# A Nanobody Against a YlbF Family Regulator

A phenylalanine, the first of an adjacent pair on a helix, marks this site on a YlbF family regulator from Oceanidesulfovibrio. Other helical residues lie nearby, along with a loop rich in tyrosine and glutamate. Every structure and outcome below was predicted, and none was tested experimentally.

Target: MPRSNALKTLLEDAARSVRDHETAARVALERGEKSAYLSALVAKCELLEDLPDQIDALPEEDALPGLGRAREAALSMSRRASQALSLESPFFMANLLYPEHYEEGQQNELEVLIDELFS

Starting nanobody: EVQLLESGGGLVQPGGSLRLSCAASGRTPGIKIMGWFRQAPGKGREFVATIELLVSSAYYGDSVKGRFTISRDNSKNTAYLQMNSLRAEDTAVYYCAAGLFRPGSGRSTSGYDYWGQGTQVTVSS

Folding the sequences together gives this model.
């Protein structure tokens, strides 16, 4: 079996899921659906909170380039996600992965990481 | 069309307080976030505070955290900025801004679609 890039797939799926939760949050916000809005933001944060564990669950392979850097980045994202959840702050949850000077249309922090590791 | 009108600016001594108001008029059904920016002479616009209207979640710039409070009036399309413990460095034109929705934004000017004309706040020692 050819060795697939399991780290790349994991990170791409995570990035897609983040965008899906953000889309759900946007739709709920447009409809004035407060509970759905908050649930989507929590789901985004919980996904990121779990990301280091998902990376650690990958088969232990020395042949996975970028694993160490990806794990460090995921730990940073997870710590910030945990902080946002602990503060119960929708604004921090929505802004997770987006720096203060972020411009709409740019890649978010996880998407930038994927491009840096696998472009 | 949305128009934003700021009021409440003026001259105040250091340590004093002012309350700014921003009234939104026109077609406002899509406004989801309101915020305040300020511009001192010779500088760019600095983020001051923002409030997400659906859940009343507020966020503040580091230079004003603990001194300023953003709030809103649900019965009116109006946001307020209560400014306490004012300092000379708070002297600026304060701009109200409003936006429809921007994923992951609200701390930069690009997150807002509508802007007021500004109100002057002068803190004079």

Numbering is sequential along each chain and follows no antibody scheme. In the starting model, the binder's CDR2 covered target F91 and Y37, CDR1 touched target L29, and CDR3 reached the loop from target Y98 to E104. Each candidate was made from the best design so far, called the working design, and compared with it. All mutations are in the binder.

## 1. S105->L + R107->G

The predicted affinity of S105->L + R107->G came out far behind the starting design's. In CDR3, R107 had rested against target F91 and E100 and hydrogen-bonded to the backbone of Y98, while S105 grazed target N95. Glycine offers no side chain for those contacts, but the candidate could not be placed reliably, and either mutation may have been responsible.

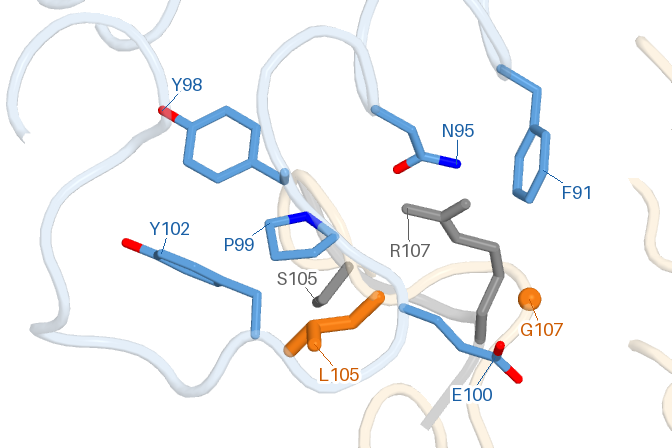
R107->G and S105->L near target F91, N95, Y98 and E100, with old side chains in gray, new ones in orange and target residues in blue. In every panel, a dashed line is a polar contact in that particular model; some don't hold up in repeat predictions, and the text doesn't count them.

## 2. R102->K + S105->H + R107->N

For R102->K + S105->H + R107->N, the computed binding outlook was strongly negative. R102, also in CDR3, had only brushed target E104, and lysine kept its charge, while asparagine shortened the reach of position 107. No dependable complex emerged to separate the effects.

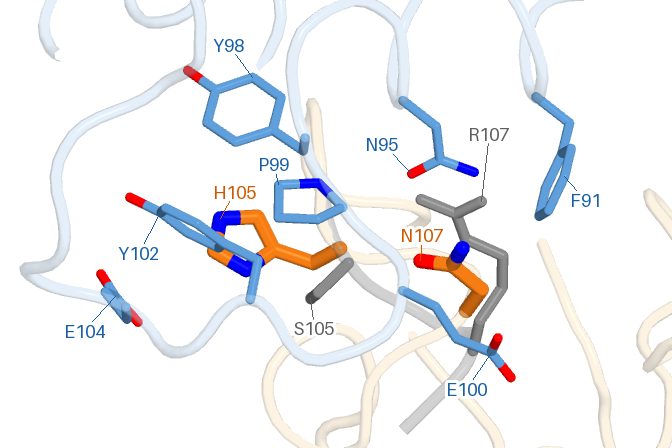
R107->N and S105->H near target F91, N95, Y98 and E100.

## 3. R102->N

Variant R102->N showed a large loss in predicted affinity, and its position on the target became uncertain. The arginine's slight contact with target E104 hardly explains this. It may have supported the shape of CDR3 or attracted the acidic loop from a distance.

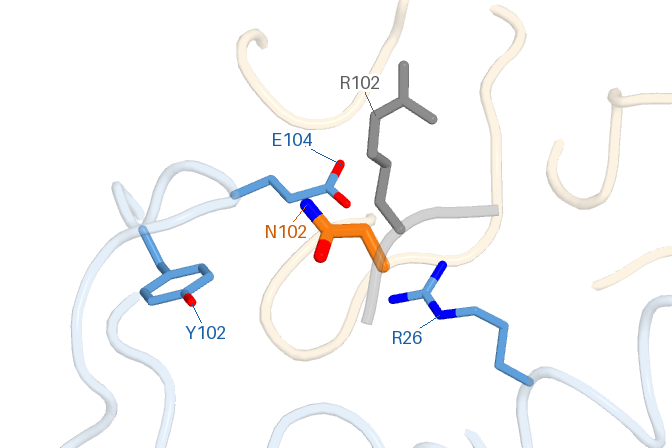
R102->N near target R26, Y102 and E104.

## 4. S105->N + G106->H + R107->Y

In a word, the prediction for S105->N + G106->H + R107->Y was worse, and by a wide margin. Binder G106 had lain at the edge of target F91. Adding rings at 106 and 107 may have crowded the loop, though no trustworthy arrangement was found to show it. The starting nanobody remained the working design.

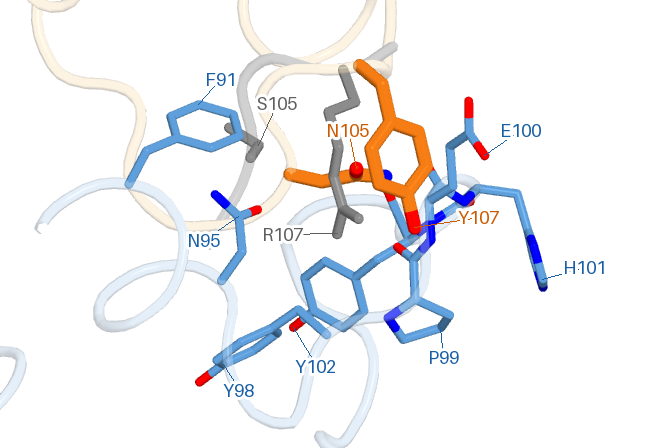
R107->Y and S105->N, laid onto the earlier design's pose, near target F91, N95, Y98 and E100.

## 5. S110->K

The bottom line on S110->K was improved binding in the model. The CDR3 serine had hydrogen-bonded to target E103, and lysine both lay along that glutamate and formed a salt bridge with it. A long, positive side chain probably suited the acidic loop better than a short hydroxyl. K110 joined the working design.

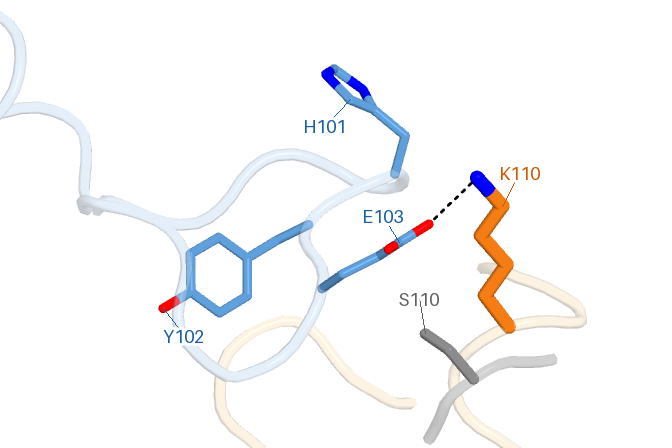
S110->K beside target H101, Y102 and E103.

## 6. L54->G

The outcome of L54->G for predicted engagement of the target was a large loss. This CDR2 leucine had nestled among target L29, G32, K34 and Y37. With glycine there was no convincing placement, suggesting that the nonpolar side chain served as an anchor, although added backbone flexibility may also have mattered.

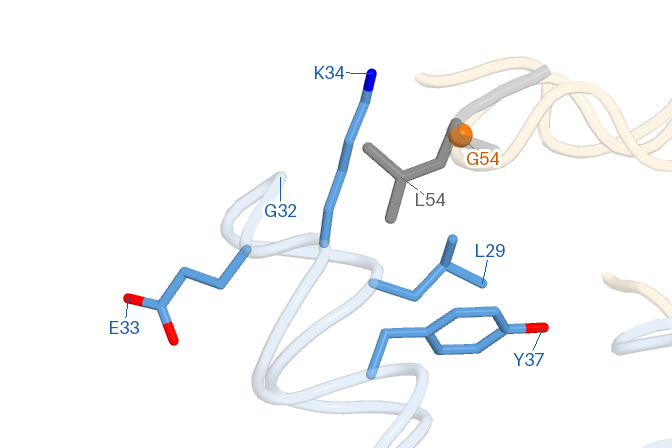
L54->G, laid onto the earlier design's pose, among target L29, G32, K34 and Y37.

## 7. I33->V + E52->I + R107->L

The computed affinity of I33->V + E52->I + R107->L came out far ahead of the working design's. In CDR2, E52 had touched and hydrogen-bonded to target Y37, whereas isoleucine settled against target F91. Exchanging a partly buried charge for a nonpolar group beside that ring may have helped. In CDR1, V33 gave up a faint contact with F91.

L107 kept only the arginine's contact with target E100, and binder S105 gained a hydrogen bond to the backbone of target Y102. Arginine was therefore dispensable at 107 in this setting, and its earlier replacements had all come with a mutation of S105. All three mutations were carried forward, with none individually credited.

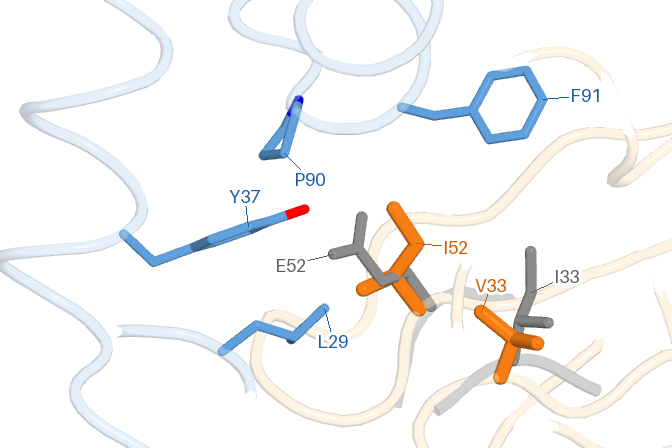
E52->I and I33->V near target L29, Y37, P90 and F91.

## 8. P29->D + A58->D

With P29->D + A58->D, the predicted binding outlook was positive. Position 29 in CDR1 made no lasting contact before or after, and D58 in CDR2 merely skimmed target F91, where alanine had made no regular contact. These contacts do not explain the gain. Both aspartates entered the working design.

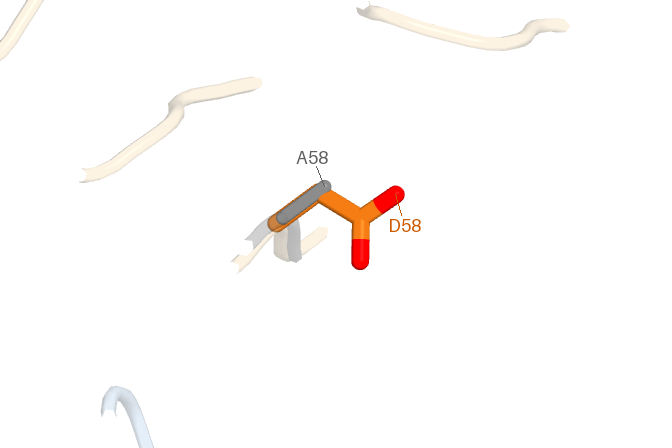
A58->D, with no target residue close enough to be drawn.

## 9. L54->F + P103->L + G104->Y

Variant L54->F + P103->L + G104->Y gave a large drop in modelled affinity. F54 kept the leucine's neighbors and added target E33. In CDR3, position 103 moved from target Y98 to E22 and A94. Y104 lost the glycine's backbone hydrogen bond to target N95, instead hydrogen-bonding to target E22 and touching Y98, Y102 and E104.

Meanwhile, binder K32 lost its contact with target L29 and its hydrogen bond to the E30 backbone, and binder F101 left target A94. The bulkier residues apparently made new contacts at the expense of the established fit.

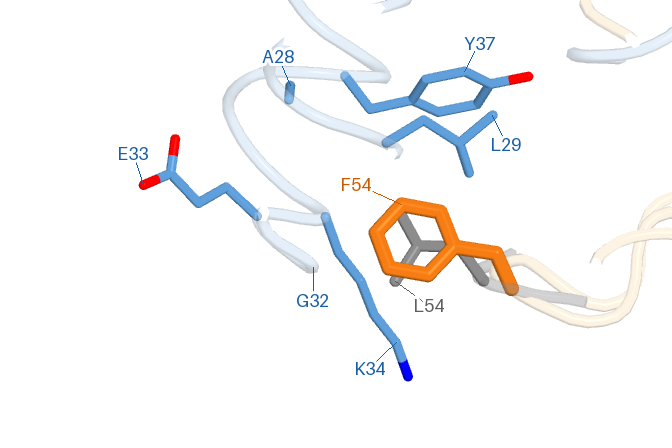
L54->F among target L29, G32, E33, K34 and Y37.

## 10. L54->V

The one-word forecast for L54->V was worse, though less drastically than for glycine. Valine still met target L29, G32, K34 and Y37, so the contacts alone do not explain the decline. Being shorter and branched nearer the backbone, it probably filled the space less snugly.

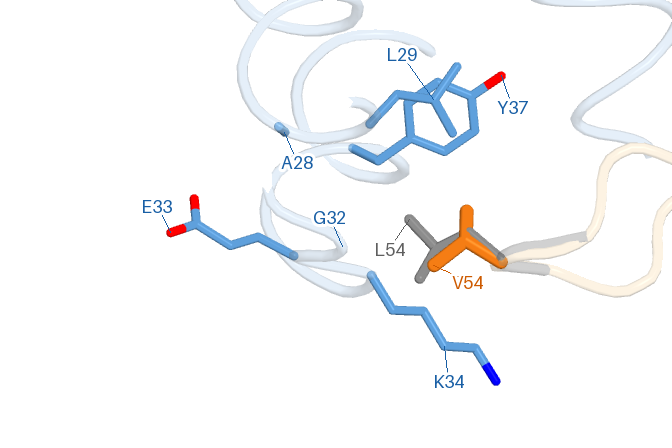
L54->V among target L29, G32, K34 and Y37.

## 11. K32->S + L54->A

K32->S + L54->A came down to much poorer predicted binding. In CDR1, serine still touched target L29 but lost the lysine's contact with E30 and the hydrogen bond to its backbone. A54 only grazed target L29 and K34. Binder I52 picked up target L29, while binder F101 lost target N95. Shortening both side chains plausibly left this patch underfilled.

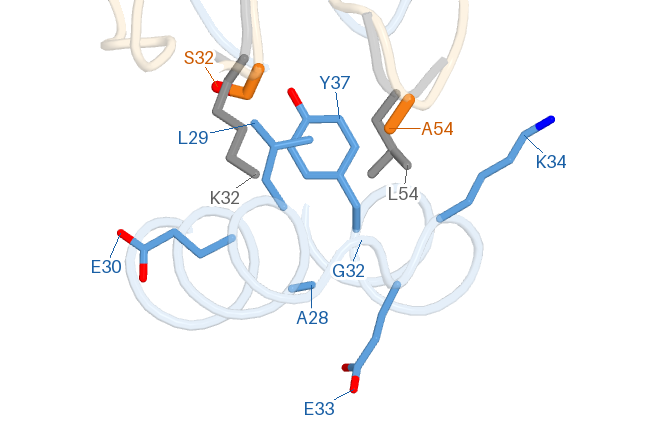
L54->A and K32->S near target L29, E30, K34 and Y37.

## 12. K32->F + D58->L + F101->V

For computed engagement of the target, K32->F + D58->L + F101->V was a large loss. F32 lay against target L29 and E30, but its ring could not supply the lysine's hydrogen bond. L58 lost the marginal contact with target F91. In CDR3, F101 had spanned target L29, A94 and N95, whereas valine reached R26 and L29.

The backbone hydrogen bond to target N95 passed from binder G104 to S105, and binder R102 and K110 drew against target E104 and E103, respectively. The smaller residue at 101 may have let CDR3 slip.

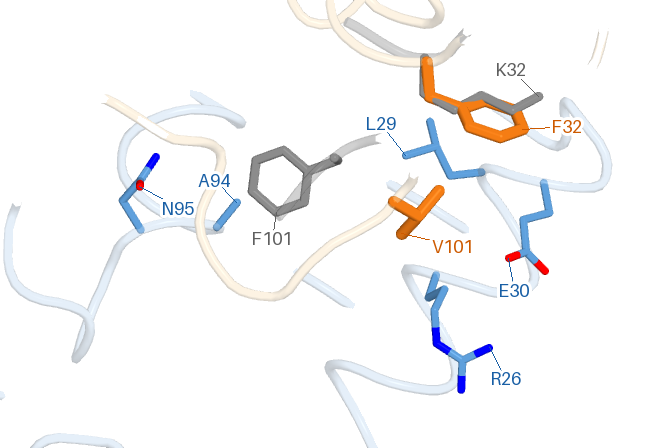
F101->V and K32->F near target R26, L29, E30, A94 and N95.

## 13. K32->P + V55->T + F101->Y

The predicted affinity of K32->P + V55->T + F101->Y fell far behind, with no credible binding arrangement. V55 in CDR2 had sat among target K34, Y37, L38 and P90, a largely nonpolar setting. Hydroxyls at 55 and 101 may have been costly to bury, and proline removed the hydrogen-bond donor at 32. The cause remained unresolved.

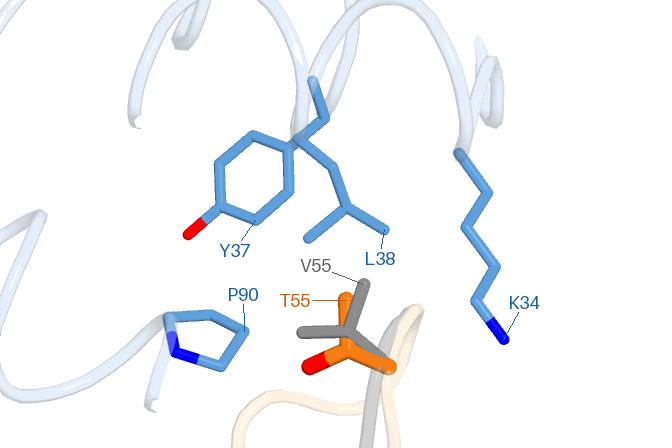
V55->T among target K34, Y37, L38 and P90.

## 14. L54->F + S57->E + G104->P

The modelled outlook for L54->F + S57->E + G104->P was sharply negative, and the complex was poorly defined. S57 in CDR2 had touched target P90 and hydrogen-bonded to the F91 backbone, a close fit that glutamate might not reproduce. Proline would constrain the backbone at 104, where glycine had bonded to target N95. The larger residue at 54 may also have contributed.

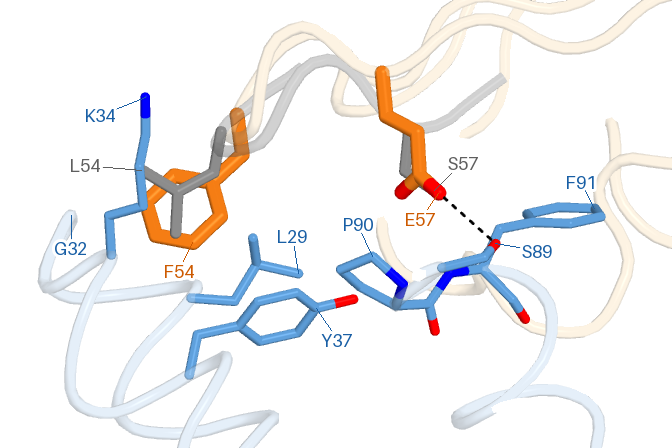
L54->F and S57->E near target L29, Y37, P90 and F91.

## 15. K32->F + G104->A

Variant K32->F + G104->A brought a large loss in expected affinity. F32 again touched target L29 and E30 without the hydrogen bond. A104 met target Y98 but lost the backbone bond to N95. Binder F101 shifted from target A94 and N95 toward R26, and binder K110 leaned against target E103. Even a methyl group at 104 may have disturbed CDR3, although F32 shared any blame.

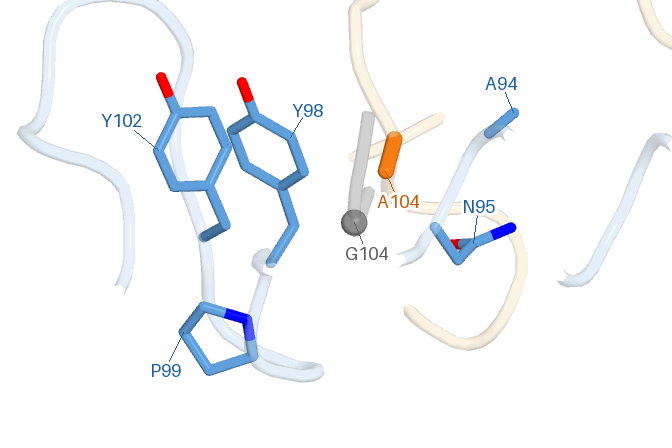
G104->A near target A94, N95, Y98 and Y102.

## 16. S57->R + G104->R

In short, S57->R + G104->R was predicted to be far worse. Long, charged side chains replaced small residues that had hydrogen-bonded to target F91 and N95. Crowding is a reasonable inference, but the candidate could not be positioned with confidence.

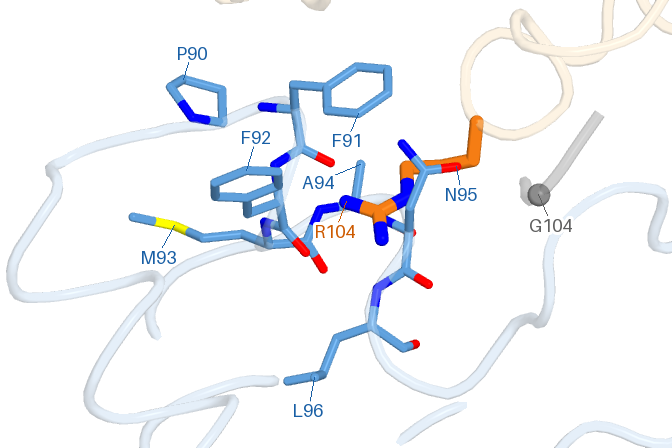
G104->R, laid onto the earlier design's pose, near target F91, A94 and N95.

## What the target asks of a binder

The best design was candidate 8, carrying P29->D + I33->V + E52->I + A58->D + R107->L + S110->K. It was predicted to bind far better than the starting nanobody, with a confidently modelled interface.

Final nanobody: EVQLLESGGGLVQPGGSLRLSCAASGRTDGIKVMGWFRQAPGKGREFVATIILLVSSDYYGDSVKGRFTISRDNSKNTAYLQMNSLRAEDTAVYYCAAGLFRPGSGLSTKGYDYWGQGTQVTVSS

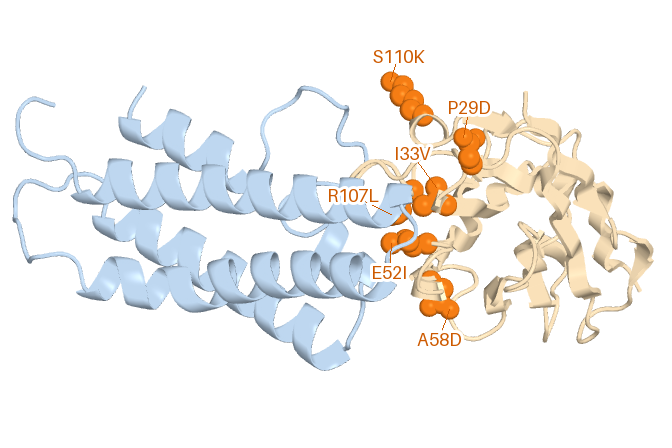
The final complex, with the target in pale blue, the binder in pale orange and side chains that differ from the start as orange spheres.

The predictions favored close, largely nonpolar coverage of the helices. Binder T50, I52 and Y59 surrounded target F91, while binder L54 and V55 covered the patch around target Y37. Leucine was the preferred size at 54, where smaller residues fared worse alone and phenylalanine did so in combinations. Binder F101 bridged target L29, A94 and N95.

Along the acidic loop, the predictions favored lysine at binder position 110, paired with target E103, and retaining arginine at 102. Binder P103 and L107 rested on target Y98 and E100. The hydrogen bonds came from binder K32, S57 and S105 to the target backbone, and from the backbone of binder G104 to target N95.

The models argued against enlarging binder S57 or G104 and against replacing K32, F101 or S105, although these positions were changed only in combinations. Added bulk that displaced the existing hydrogen bonds was disfavored, even when it reached more of the target.